# An antibody Fv against a DUF721 domain

A single tyrosine, sitting on a helix, was the only aromatic residue in a site rich in acidic side chains. The site belonged to a DUF721 domain-containing protein from an Acidimicrobiia bacterium. Every structure and change in binding described here came from computation, not measurement.

Target: MGLDPIGDMLTPFLERLGLARPDTAARLGTEWAELAGEPWATDTRPAGLNSGELVVEVRSAATVSVLRYRTGELLERLDEALGEGTVEVIRLRVAREPF

Starting Fv: VH: QVQLVQSGAEVKKPGASVKVSCKASGYNFTASRVSWVRQAPGQGLEWMGVIKVGETPNYAQKLQGRVTMTTDTSTSTAYMELRSLRSDDTAVYYCARARKNYLDVWGQGTTVTVSS VL: DIQMTQSPSSLSASVGDRVTITCRASEDIDDYLSWYQQKPGKAPKLLIYAASNVYTGVPSRFSGSGSGTDFTLTISSLQPEDFATYYCQQGYSGVTFGQGTKLEIK

Predicted starting complex, target first:
């Protein structure tokens, strides 16, 4: 039902899969350090964006405990860089594999 | 900087309607949702519904048929209209910017008193 | 509808105390839970979203935990300005608030 008019070339399938528009997904994957800034650039990586929920993988549980106090800062940076409404919720997860 | 400013207090009689405005500033109004929450005197918070520009509003089932939520993008203002007022509609009415699952910025509230 | 039950309904505590408020959902809501603080005559303010993420500007003495049906808000060292009513809110299906917990400072 969400008919997005002409200027939005998004495919419904990308939105159903929870992916951001193709250019947003590309930017998250390749520009994370610039988009998110420190400490996110060093301690984390993006793991997926689904319906406004951005999963961010974190190097350790101790780091997660600190970053939970700074997710608002991250949201603000992502609102400015990607447009408000693209990311609405940050979900932190300890990475299963070191990175 | 992000701010929601609501219209002033209202006194209404049973059977009347009230329309509360909520002017947003400091963020992209069309990219976010506005939710309405009310609080009767001495009571807790009751969710009323949510609207985003270009989408059909989603109303609390209890209020379906009596409430209308609209937006005006030219003024970055959301409106909530409640019809067929009853004395138990006496409450403070809040607007709030809604993210997907939570309400991060709230207006100052608008007191609506419904009395005979 | 998903019902949210807070415990306790009210409590009194002293400056410096560790305070714990709990919230139980009638069904599994994953981590789609937020906490709000409301002082008399004022609008609520967001403290915690996604069960454990602390909102911008919220003091570090506030933390949240839990998932599924049981959630906790903790104030590690109570301050005089923490006198307020606290509400939990689920955002999993529709929106429902808990009934509130009044916190008084001795």
């Amino acid at each position: 039902m969400g008919l997005d008019p002409i200027g939005d070339m998004l495919t419904p399938f990308l939105e159903r899969l929870g992916l951001a528009r193709p250019d947003t997904a590309a930017r998250l994957g390749t520009e994370w350090a610039e988009l998110a800034g420190e400490p996110w650039a060093t301690d984390t990586r993006p793991a997926g964006l689904n319906s406004g929920e951005l999963v961010v993988e974190v190097r350790s549980a101790a780091t997660v405990s600190v970053l939970r106090y700074r997710t608002g800062e991250l949201l603000e940076r992502l609102d400015e860089a990607l447009g408000e409404g693209t990311v609405e919720v940050i979900r932190l997860r300890v990475a299963r594999e070191p990175f | 900087q992000v701010q929601l400013v609501q219209s002033g207090a209202e006194v209404k009689k049973p059977g009347a309607s009230v329309k509360v405005s909520c002017k947003a500033s400091g963020y992209n109004f069309t990219a976010s949702r506005v939710s309405w929450v009310r609080q009767a005197p001495g009571q807790g918070l009751e969710w009323m519904g949510v609207i985003k520009v270009g989408e059909t509003p989603n109303y609390a089932q209890k209020l379906q048929g009596r409430v209308t939520m609209t937006t005006d993008t030219s003024t970055s203002t959301a409106y909530m209209e409640l019809r067929s007022l009853r004395s138990d509609d006496t409450a403070v009415y809040y607007c709030a910017r809604a993210r997907k699952n939570y309400l991060d910025v709230w207006g100052q509230g608008t007191t609506v008193t419904v009395s005979s | 509808d998903i019902q949210m039950t807070q415990s306790p309904s009210s409590l009194s505590a002293s400056v410096g105390d560790r305070v714990t408020i709990t919230c139980r959902a009638s069904e599994d809501i994953d981590d789609y839970l937020s906490w709000y603080q409301q002082k008399p005559g004022k609008a609520p303010k967001l403290l915690i979203y996604a069960a454990s993420n602390v909102y911008t500007g919220v003091p570090s003495r506030f933390s949240g935990s839990g998932s599924g049906t049981d959630f906790t808000l903790t104030i590690s060292s109570l301050q005089p300005e923490d006198f307020a009513t606290y509400y939990c809110q689920q955002g999993y299906s529709g929106v429902t608030f808990g009934q509130g917990t009044k916190l008084e400072i001795k």

Numbering ran sequentially along each chain rather than by an antibody scheme. Each round mutated the template, meaning the best design so far, and was judged against it.

## Round 1

The variant with serine in place of heavy-chain Thr56 and arginine in place of light-chain Tyr32, set against the starting template, was predicted to be a stronger binder. The CDR-L1 tyrosine had hydrogen-bonded to target Glu53 and Arg91. Arginine made a salt bridge to Glu53, which may have outweighed its closeness to the like-charged Arg91. Heavy-chain position 56 had no lasting contact either way. Both mutations were carried forward.

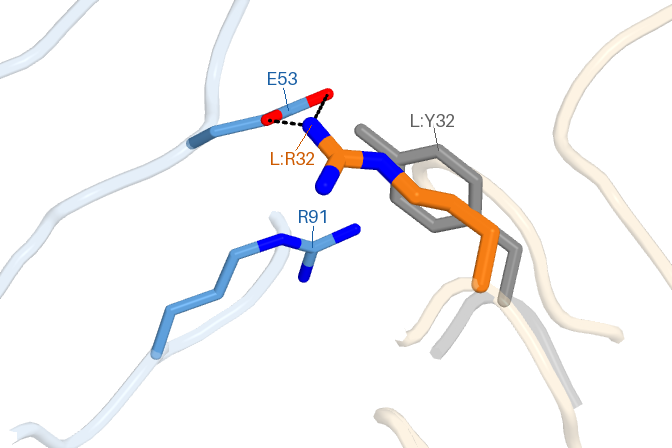
Arginine in place of light-chain Tyr32 near target Glu53 and Arg91, with the old side chain gray, the new one orange and target residues blue. Only one of the repeated predictions is pictured each time, with dashes for its possible hydrogen bonds; the text goes by what most predictions agree on, which may be fewer bonds.

## Round 2

This round put serine in place of heavy-chain Ala31, isoleucine in place of heavy-chain Asp104, glycine in place of light-chain Val54 and serine in place of light-chain Thr56. The way I saw it, this was a predicted gain for binding.

In CDR-L2, Gly54 kept the backbone hydrogen bond to target Arg68 but gave up contact with Tyr69, while Ser56 bonded to the target's Glu73 backbone. Heavy-chain Ser31 and Ile104 only grazed the target. The Fv moved, heavy-chain Asn28 lost its bond to target Glu84, and heavy-chain Arg97 gained salt bridges to target Glu76 and Asp79. Removing the nearby aspartate may have freed that arginine. All four mutations entered the template.

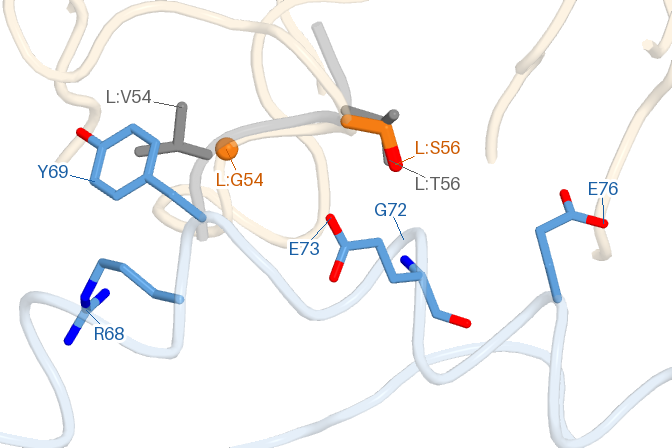
Glycine in place of light-chain Val54 and serine in place of light-chain Thr56, with target Arg68, Tyr69 and Glu73.

## Round 3

The heavy chain took lysine in place of Arg33 and serine in place of Asn58; the light chain took phenylalanine in place of Asn53 and lysine in place of Tyr55. The short version: likely much worse binding. No reliable complex emerged. Light-chain Asn53 had hydrogen-bonded to the target's Ile90 backbone, which a phenylalanine side chain cannot do, and light-chain Tyr55 had lain against target Gly72 while bonding to Glu76. Either loss could have mattered.

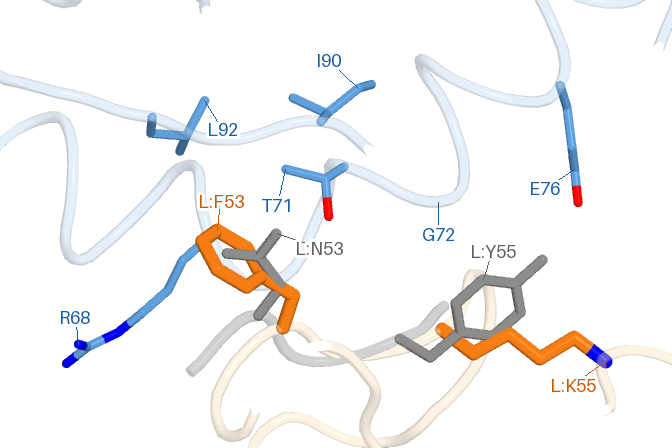
Phenylalanine in place of light-chain Asn53 and lysine in place of light-chain Tyr55, with target Gly72, Glu76 and Ile90.

## Round 4

With glutamate in place of heavy-chain Ser31, tyrosine in place of heavy-chain Arg99, lysine in place of light-chain Asn53 and tyrosine in place of light-chain Gly54, predicted binding was far worse. The model could not place the Fv with confidence. Arg99 in CDR-H3 had paired with target Glu76 and Asp79, so this acidic patch probably missed its positive partner. The new glutamate may also have repelled target Glu84.

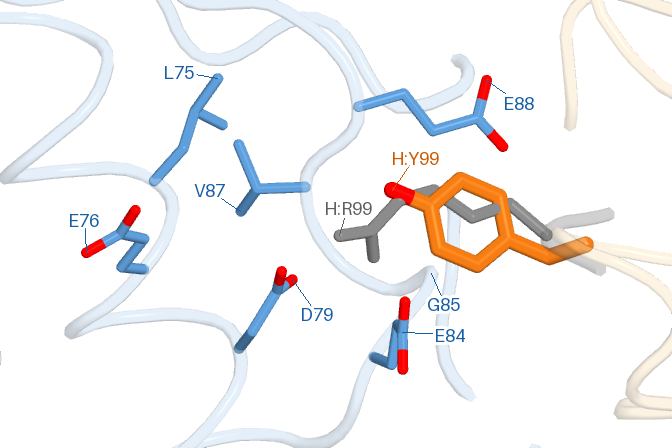
Tyrosine in place of heavy-chain Arg99, with target Leu75, Glu76, Asp79 and Glu88.

## Round 5

A variant with threonine in place of heavy-chain Asn58, leucine in place of heavy-chain Lys100, aspartate in place of light-chain Arg32 and valine in place of light-chain Gly54 was modelled as a much weaker binder. The aspartate paired with target Arg91 but crowded Glu53 with like charge, and the leucine set a nonpolar group against target Glu53 and Glu88. Although the valine regained target Tyr69, the Fv shifted and heavy-chain Arg97 and Arg99 lost their bridges to target Glu76. Poorer charge matching seemed a likely cause.

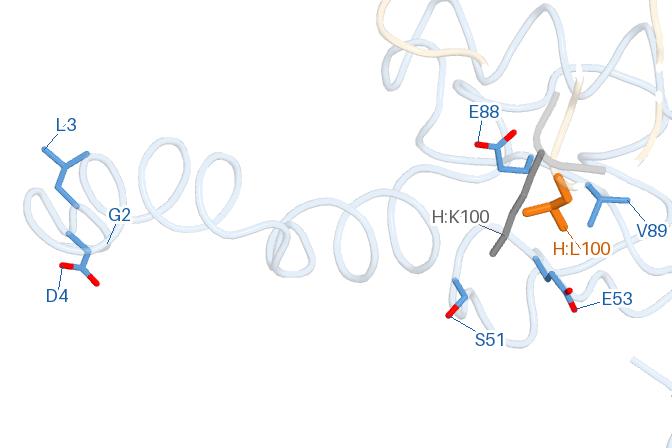
Leucine in place of heavy-chain Lys100, with target Ser51, Glu53 and Glu88.

## Round 6

Isoleucine in place of heavy-chain Asn28 came with leucine in place of Arg32, tryptophan in place of Ser52 and glutamate in place of Gly54 on the light chain. I read the prediction as a large loss for binding. The binding geometry was left uncertain. Light-chain Ser52 and Gly54 had both hydrogen-bonded to target Arg68, and larger residues may have disrupted that close approach.

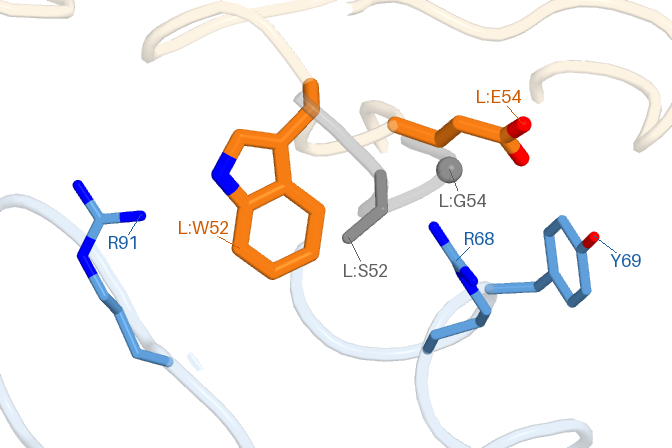
Glutamate in place of light-chain Gly54 and tryptophan in place of light-chain Ser52, with target Arg68, Tyr69 and Arg91.

## Round 7

The heavy chain received lysine in place of Arg33, isoleucine in place of Val34 and leucine in place of Lys100, alongside serine in place of light-chain Arg32. In short, binding was expected to be much worse. Heavy-chain position 33 lost its salt bridge to target Glu88, and light-chain position 32 lost its bridge to target Glu53. The leucine lay against target Glu88 and Val89 without offering a charge. As the Fv moved, heavy-chain Arg97 also released target Glu76 and Asp79.

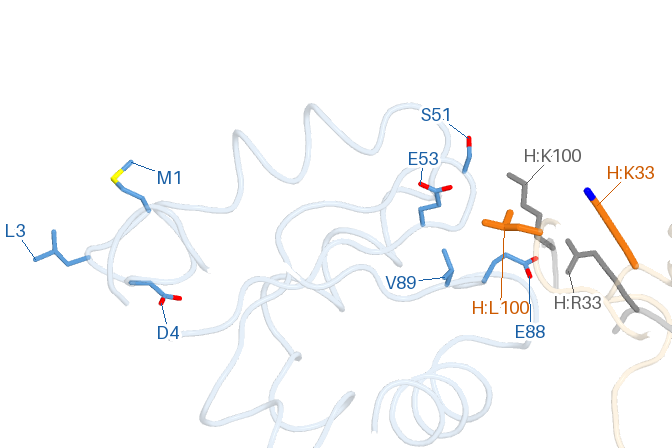
Leucine in place of heavy-chain Lys100 and lysine in place of heavy-chain Arg33, with target Glu53, Glu88 and Val89.

## Round 8

With alanine in place of Ser31, proline in place of Leu103 and valine in place of Ile104 on the heavy chain, plus valine in place of light-chain Gly54, computed binding was far worse. No dependable pose resulted. The old contacts explained little, since these heavy-chain residues had hardly met the target, though proline may have distorted CDR-H3.

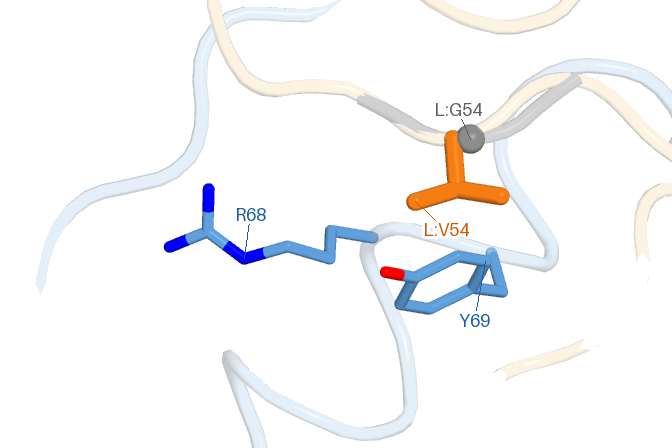
Valine in place of light-chain Gly54, laid onto the template's pose, with target Arg68 and Tyr69.

## Round 9

The variant with lysine in place of heavy-chain Arg33, leucine in place of heavy-chain Lys52, glycine in place of heavy-chain Glu55 and serine in place of light-chain Arg32 was predicted to bind more strongly than the template. Here heavy-chain Lys33 kept the salt bridge to target Glu88. Light-chain Ser32 gave up the bridge to target Glu53 but also ended the like-charge approach to Arg91. Neither CDR-H2 position held a lasting contact, so the contacts did not fully explain the gain.

Round 7 had shared the lysine and serine, which suggested that its heavy-chain Leu100 or Ile34 had been the trouble. All four mutations were carried forward.

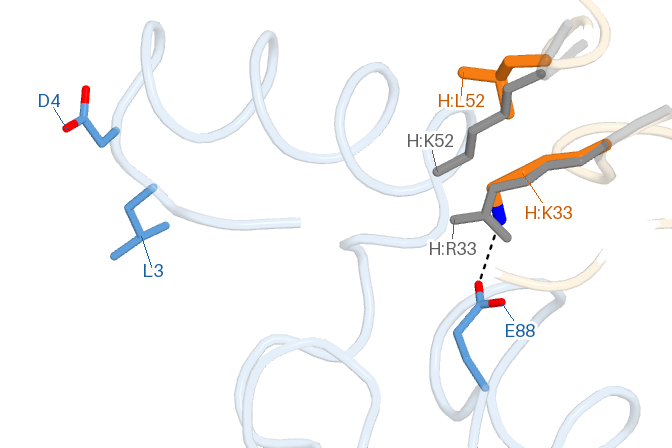
Lysine in place of heavy-chain Arg33 and leucine in place of heavy-chain Lys52, with target Leu3, Asp4 and Glu88.

## Round 10

The heavy chain took lysine in place of Ser32 and glycine in place of Lys33; the light chain took glycine in place of Asn53 and glutamate in place of Ser56. To my eye, this was a heavy predicted loss. The complex could not be modelled reliably. The glycines removed side chains that had held target Glu88 and the Ile90 backbone, and the glutamate probably brought unwelcome charge toward target Glu73.

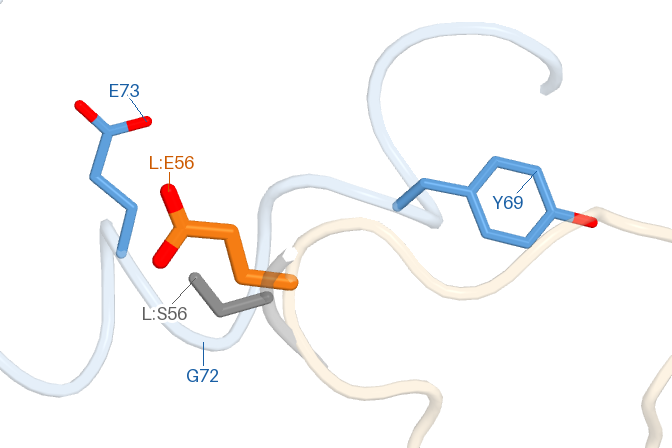
Glutamate in place of light-chain Ser56, with target Tyr69, Gly72 and Glu73.

## Round 11

The short version for tyrosine in place of heavy-chain Ser31 and histidine in place of heavy-chain Lys100: likely much worse binding. In this template, the lysine had paired with target Glu53 and hydrogen-bonded to the Ser51 backbone. Histidine, shorter and mostly neutral, kept the backbone bond to target Glu88 but lost both of these. The Fv shifted and the tyrosine met target Phe13, which apparently did not compensate.

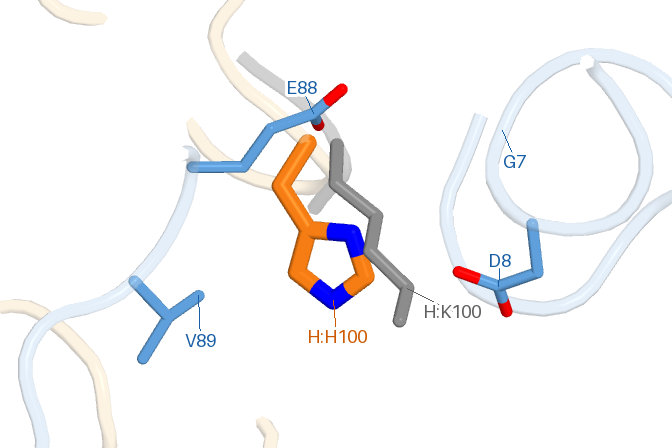
Histidine in place of heavy-chain Lys100, with the old binder laid onto the new pose, near target Glu88 and Val89.

## Round 12

With aspartate in place of Ser32, valine in place of Arg97 and leucine in place of Tyr102 on the heavy chain, plus histidine in place of light-chain Tyr55, predicted binding was far worse. The Fv found no trustworthy placement. Heavy-chain Arg97 had bridged target Glu76, Asp79 and Glu84, so removing it while adding an acid beside Glu84 probably spoiled the charge balance. The tyrosines' hydrogen bonds to target Glu76 and the Glu88 backbone were also at stake.

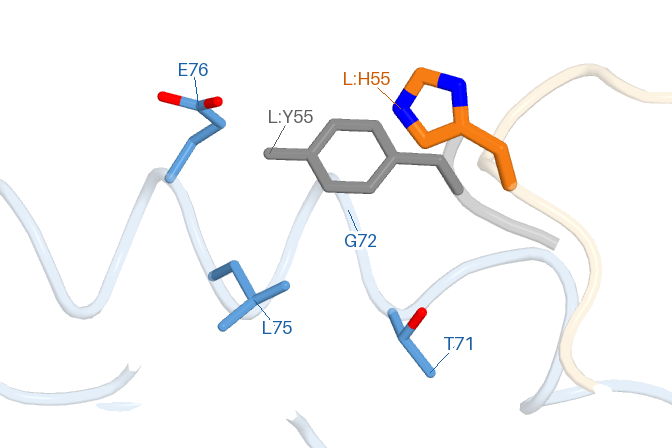
Histidine in place of light-chain Tyr55, laid onto the template's pose, with target Gly72, Leu75 and Glu76.

## Round 13

The variant with threonine in place of heavy-chain Asn28 and tyrosine in place of light-chain Asp31 was computed to be a weaker binder than the template. Heavy-chain position 28 only brushed target Glu84 either way. In CDR-L1, the salt bridge to target Arg91 became a simple side-chain contact, with a new hydrogen bond to target Glu53. The charge pair was probably worth more.

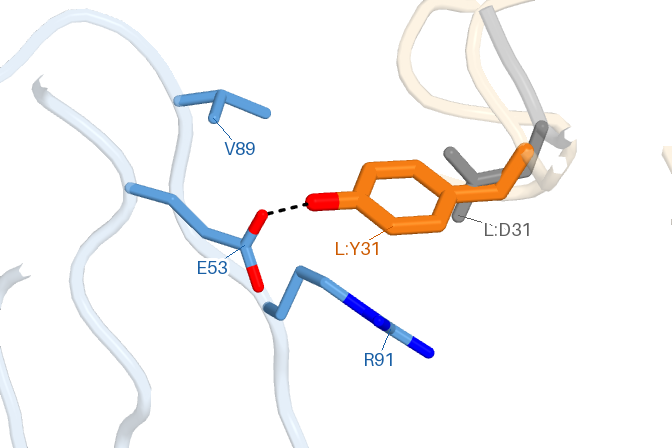
Tyrosine in place of light-chain Asp31, with target Glu53, Val89 and Arg91.

## Round 14

The heavy chain received serine in place of Asn28 and glycine in place of Arg99; the light chain received phenylalanine in place of Tyr49 and aspartate in place of Asn53. As I saw it, the prediction was a large loss. No convincing complex formed. Glycine removed the side chain bridging target Glu76 and Asp79, and phenylalanine lacked the hydroxyl that had presumably bonded to target Thr71. Unlike asparagine, aspartate could not donate a side-chain hydrogen bond to the target's Ile90 backbone.

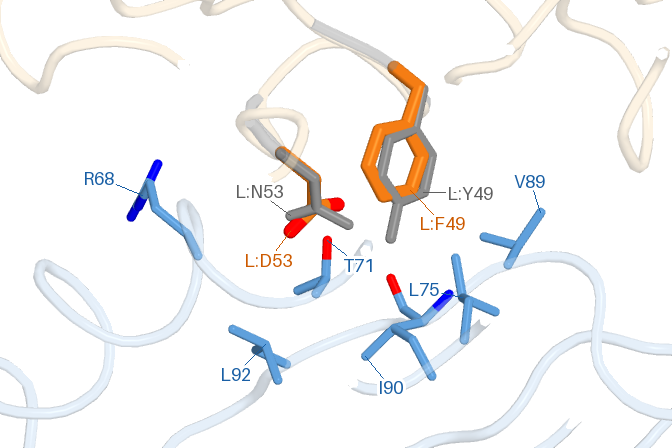
Phenylalanine in place of light-chain Tyr49 and aspartate in place of light-chain Asn53, laid onto the template's pose, with target Thr71, Val89 and Ile90.

## Round 15

For valine in place of light-chain Gly54 and aspartate in place of light-chain Tyr55, the verdict was likely worse binding. Valine reached target Tyr69 but lost the backbone bond to Thr71. The tyrosine had covered target Gly72 and Leu75 and bonded to Glu76 and the Gly72 backbone, whereas aspartate only skimmed the helix. Losing the ring seemed the larger cost, though it was not tested alone.

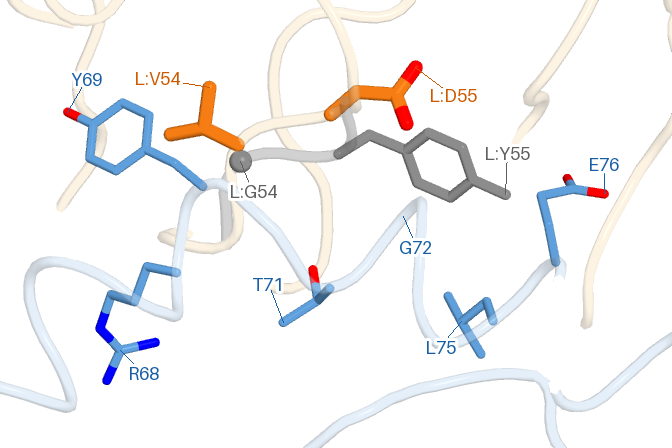
Valine in place of light-chain Gly54 and aspartate in place of light-chain Tyr55, with target Tyr69, Thr71, Gly72, Leu75 and Glu76.

## Round 16

With isoleucine in place of Arg99, glutamate in place of Tyr102 and threonine in place of Ile104 on the heavy chain, plus asparagine in place of light-chain Asp31, modelled binding was far worse. The Fv docked differently. The isoleucine lay near target Glu53 and Val89, abandoning the bridges to Glu76 and Asp79. Heavy-chain Glu102 took over target Arg91 from light-chain position 31, and heavy-chain Thr104 bonded to target Glu88. These new contacts apparently could not replace the old network.

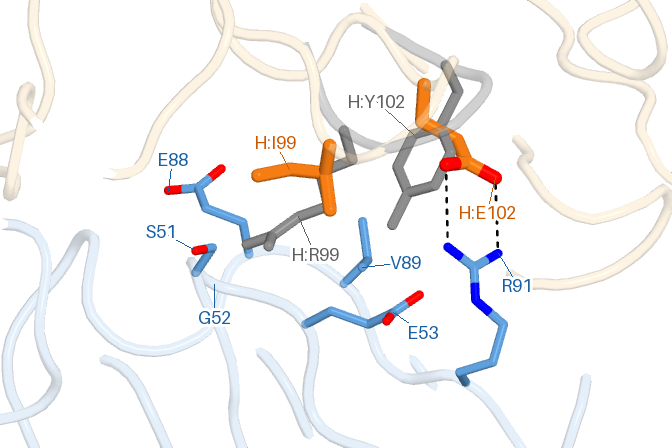
Isoleucine in place of heavy-chain Arg99 and glutamate in place of heavy-chain Tyr102, with the old binder laid onto the new pose, near target Glu53, Glu88 and Arg91.

## Round 17

A variant with histidine in place of heavy-chain Tyr102 and, on the light chain, tyrosine in place of Ala50, asparagine in place of Ser52 and tyrosine in place of Asn53 was predicted to be a much weaker binder. The new tyrosines spread over the target around Arg91, and one bonded to its Leu92 backbone. However, the Fv shifted, and the mutated positions lost their hydrogen bonds to the target's Glu88 and Ile90 backbones. Bulk seemed a poor substitute for those bonds.

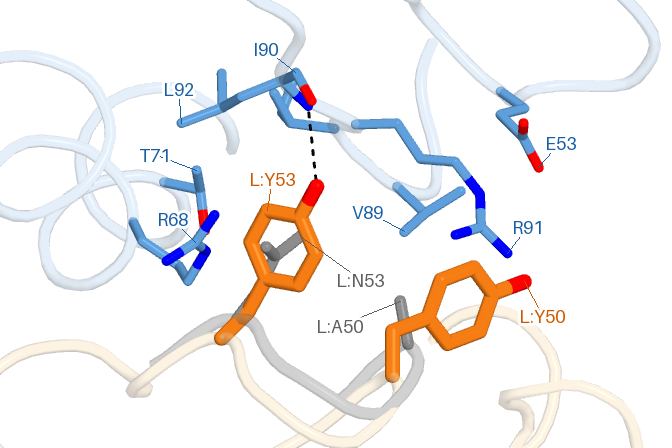
Tyrosine in place of both light-chain Asn53 and Ala50, with target Val89, Ile90, Arg91 and Leu92.

## Round 18

The heavy chain took asparagine in place of both Leu52 and Lys100; the light chain took tyrosine in place of Ser52 and valine in place of Gly54. I took the prediction as a large loss for binding. The Fv's position remained unresolved. Asparagine lacked the charge and reach that heavy-chain Lys100 had offered target Glu53, and the larger CDR-L2 residues may have fitted poorly beside target Arg68.

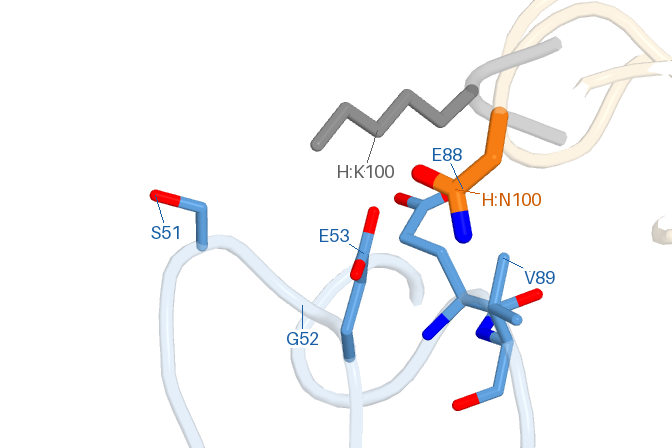
Asparagine in place of heavy-chain Lys100, laid onto the template's pose, with target Ser51, Glu53 and Glu88.

## The final design

The best design came from round 9 and carried the mutations retained from rounds 1, 2 and 9. It was predicted to bind far better than the start, with a confidently modelled interface.

Final Fv: VH: QVQLVQSGAEVKKPGASVKVSCKASGYNFTSSKVSWVRQAPGQGLEWMGVILVGGSPNYAQKLQGRVTMTTDTSTSTAYMELRSLRSDDTAVYYCARARKNYLIVWGQGTTVTVSS VL: DIQMTQSPSSLSASVGDRVTITCRASEDIDDSLSWYQQKPGKAPKLLIYAASNGYSGVPSRFSGSGSGTDFTLTISSLQPEDFATYYCQQGYSGVTFGQGTKLEIK

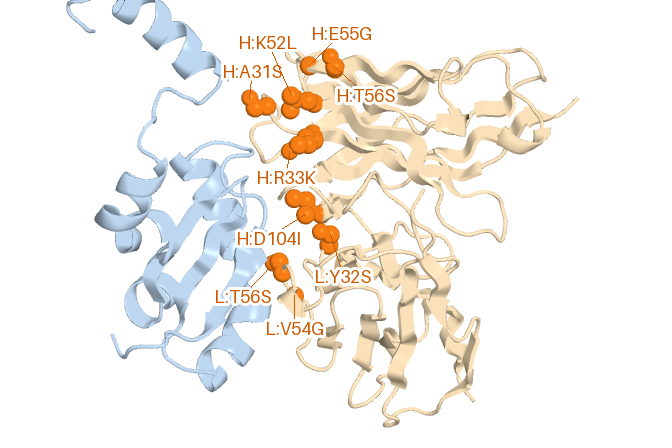
The whole final complex, with the target pale blue, the binder pale orange and side chains that differ from the start as orange spheres.

## What this target wanted

The predictions favored long, positive heavy-chain side chains facing the target's acids: Arg97 and Arg99 for Glu76 and Asp79, Arg97 also for Glu84, Lys100 for Glu53, and lysine or arginine at position 33 for Glu88. Target Arg91 was best matched by light-chain Asp31, with a small neutral residue at the neighboring position 32.

They also favored hydrogen bonds to the target's backbone, from heavy-chain Tyr102 to Glu88 and from light-chain Asn53 to Ile90. Along the target helix, the preferred light-chain residues were Tyr49 at Thr71, a compact Gly54 beside Arg68, and Tyr55 across Gly72, Leu75 and Glu76. Light-chain framework residues Val58, Ser60 and Phe62 held the target's Tyr69.

The changes to avoid were removing CDR-H3's positive charges, adding acids near target Glu73 or Glu84, and enlarging light-chain positions 52 to 54. Because every round combined mutations, these preferences remained inferences from the predicted pattern.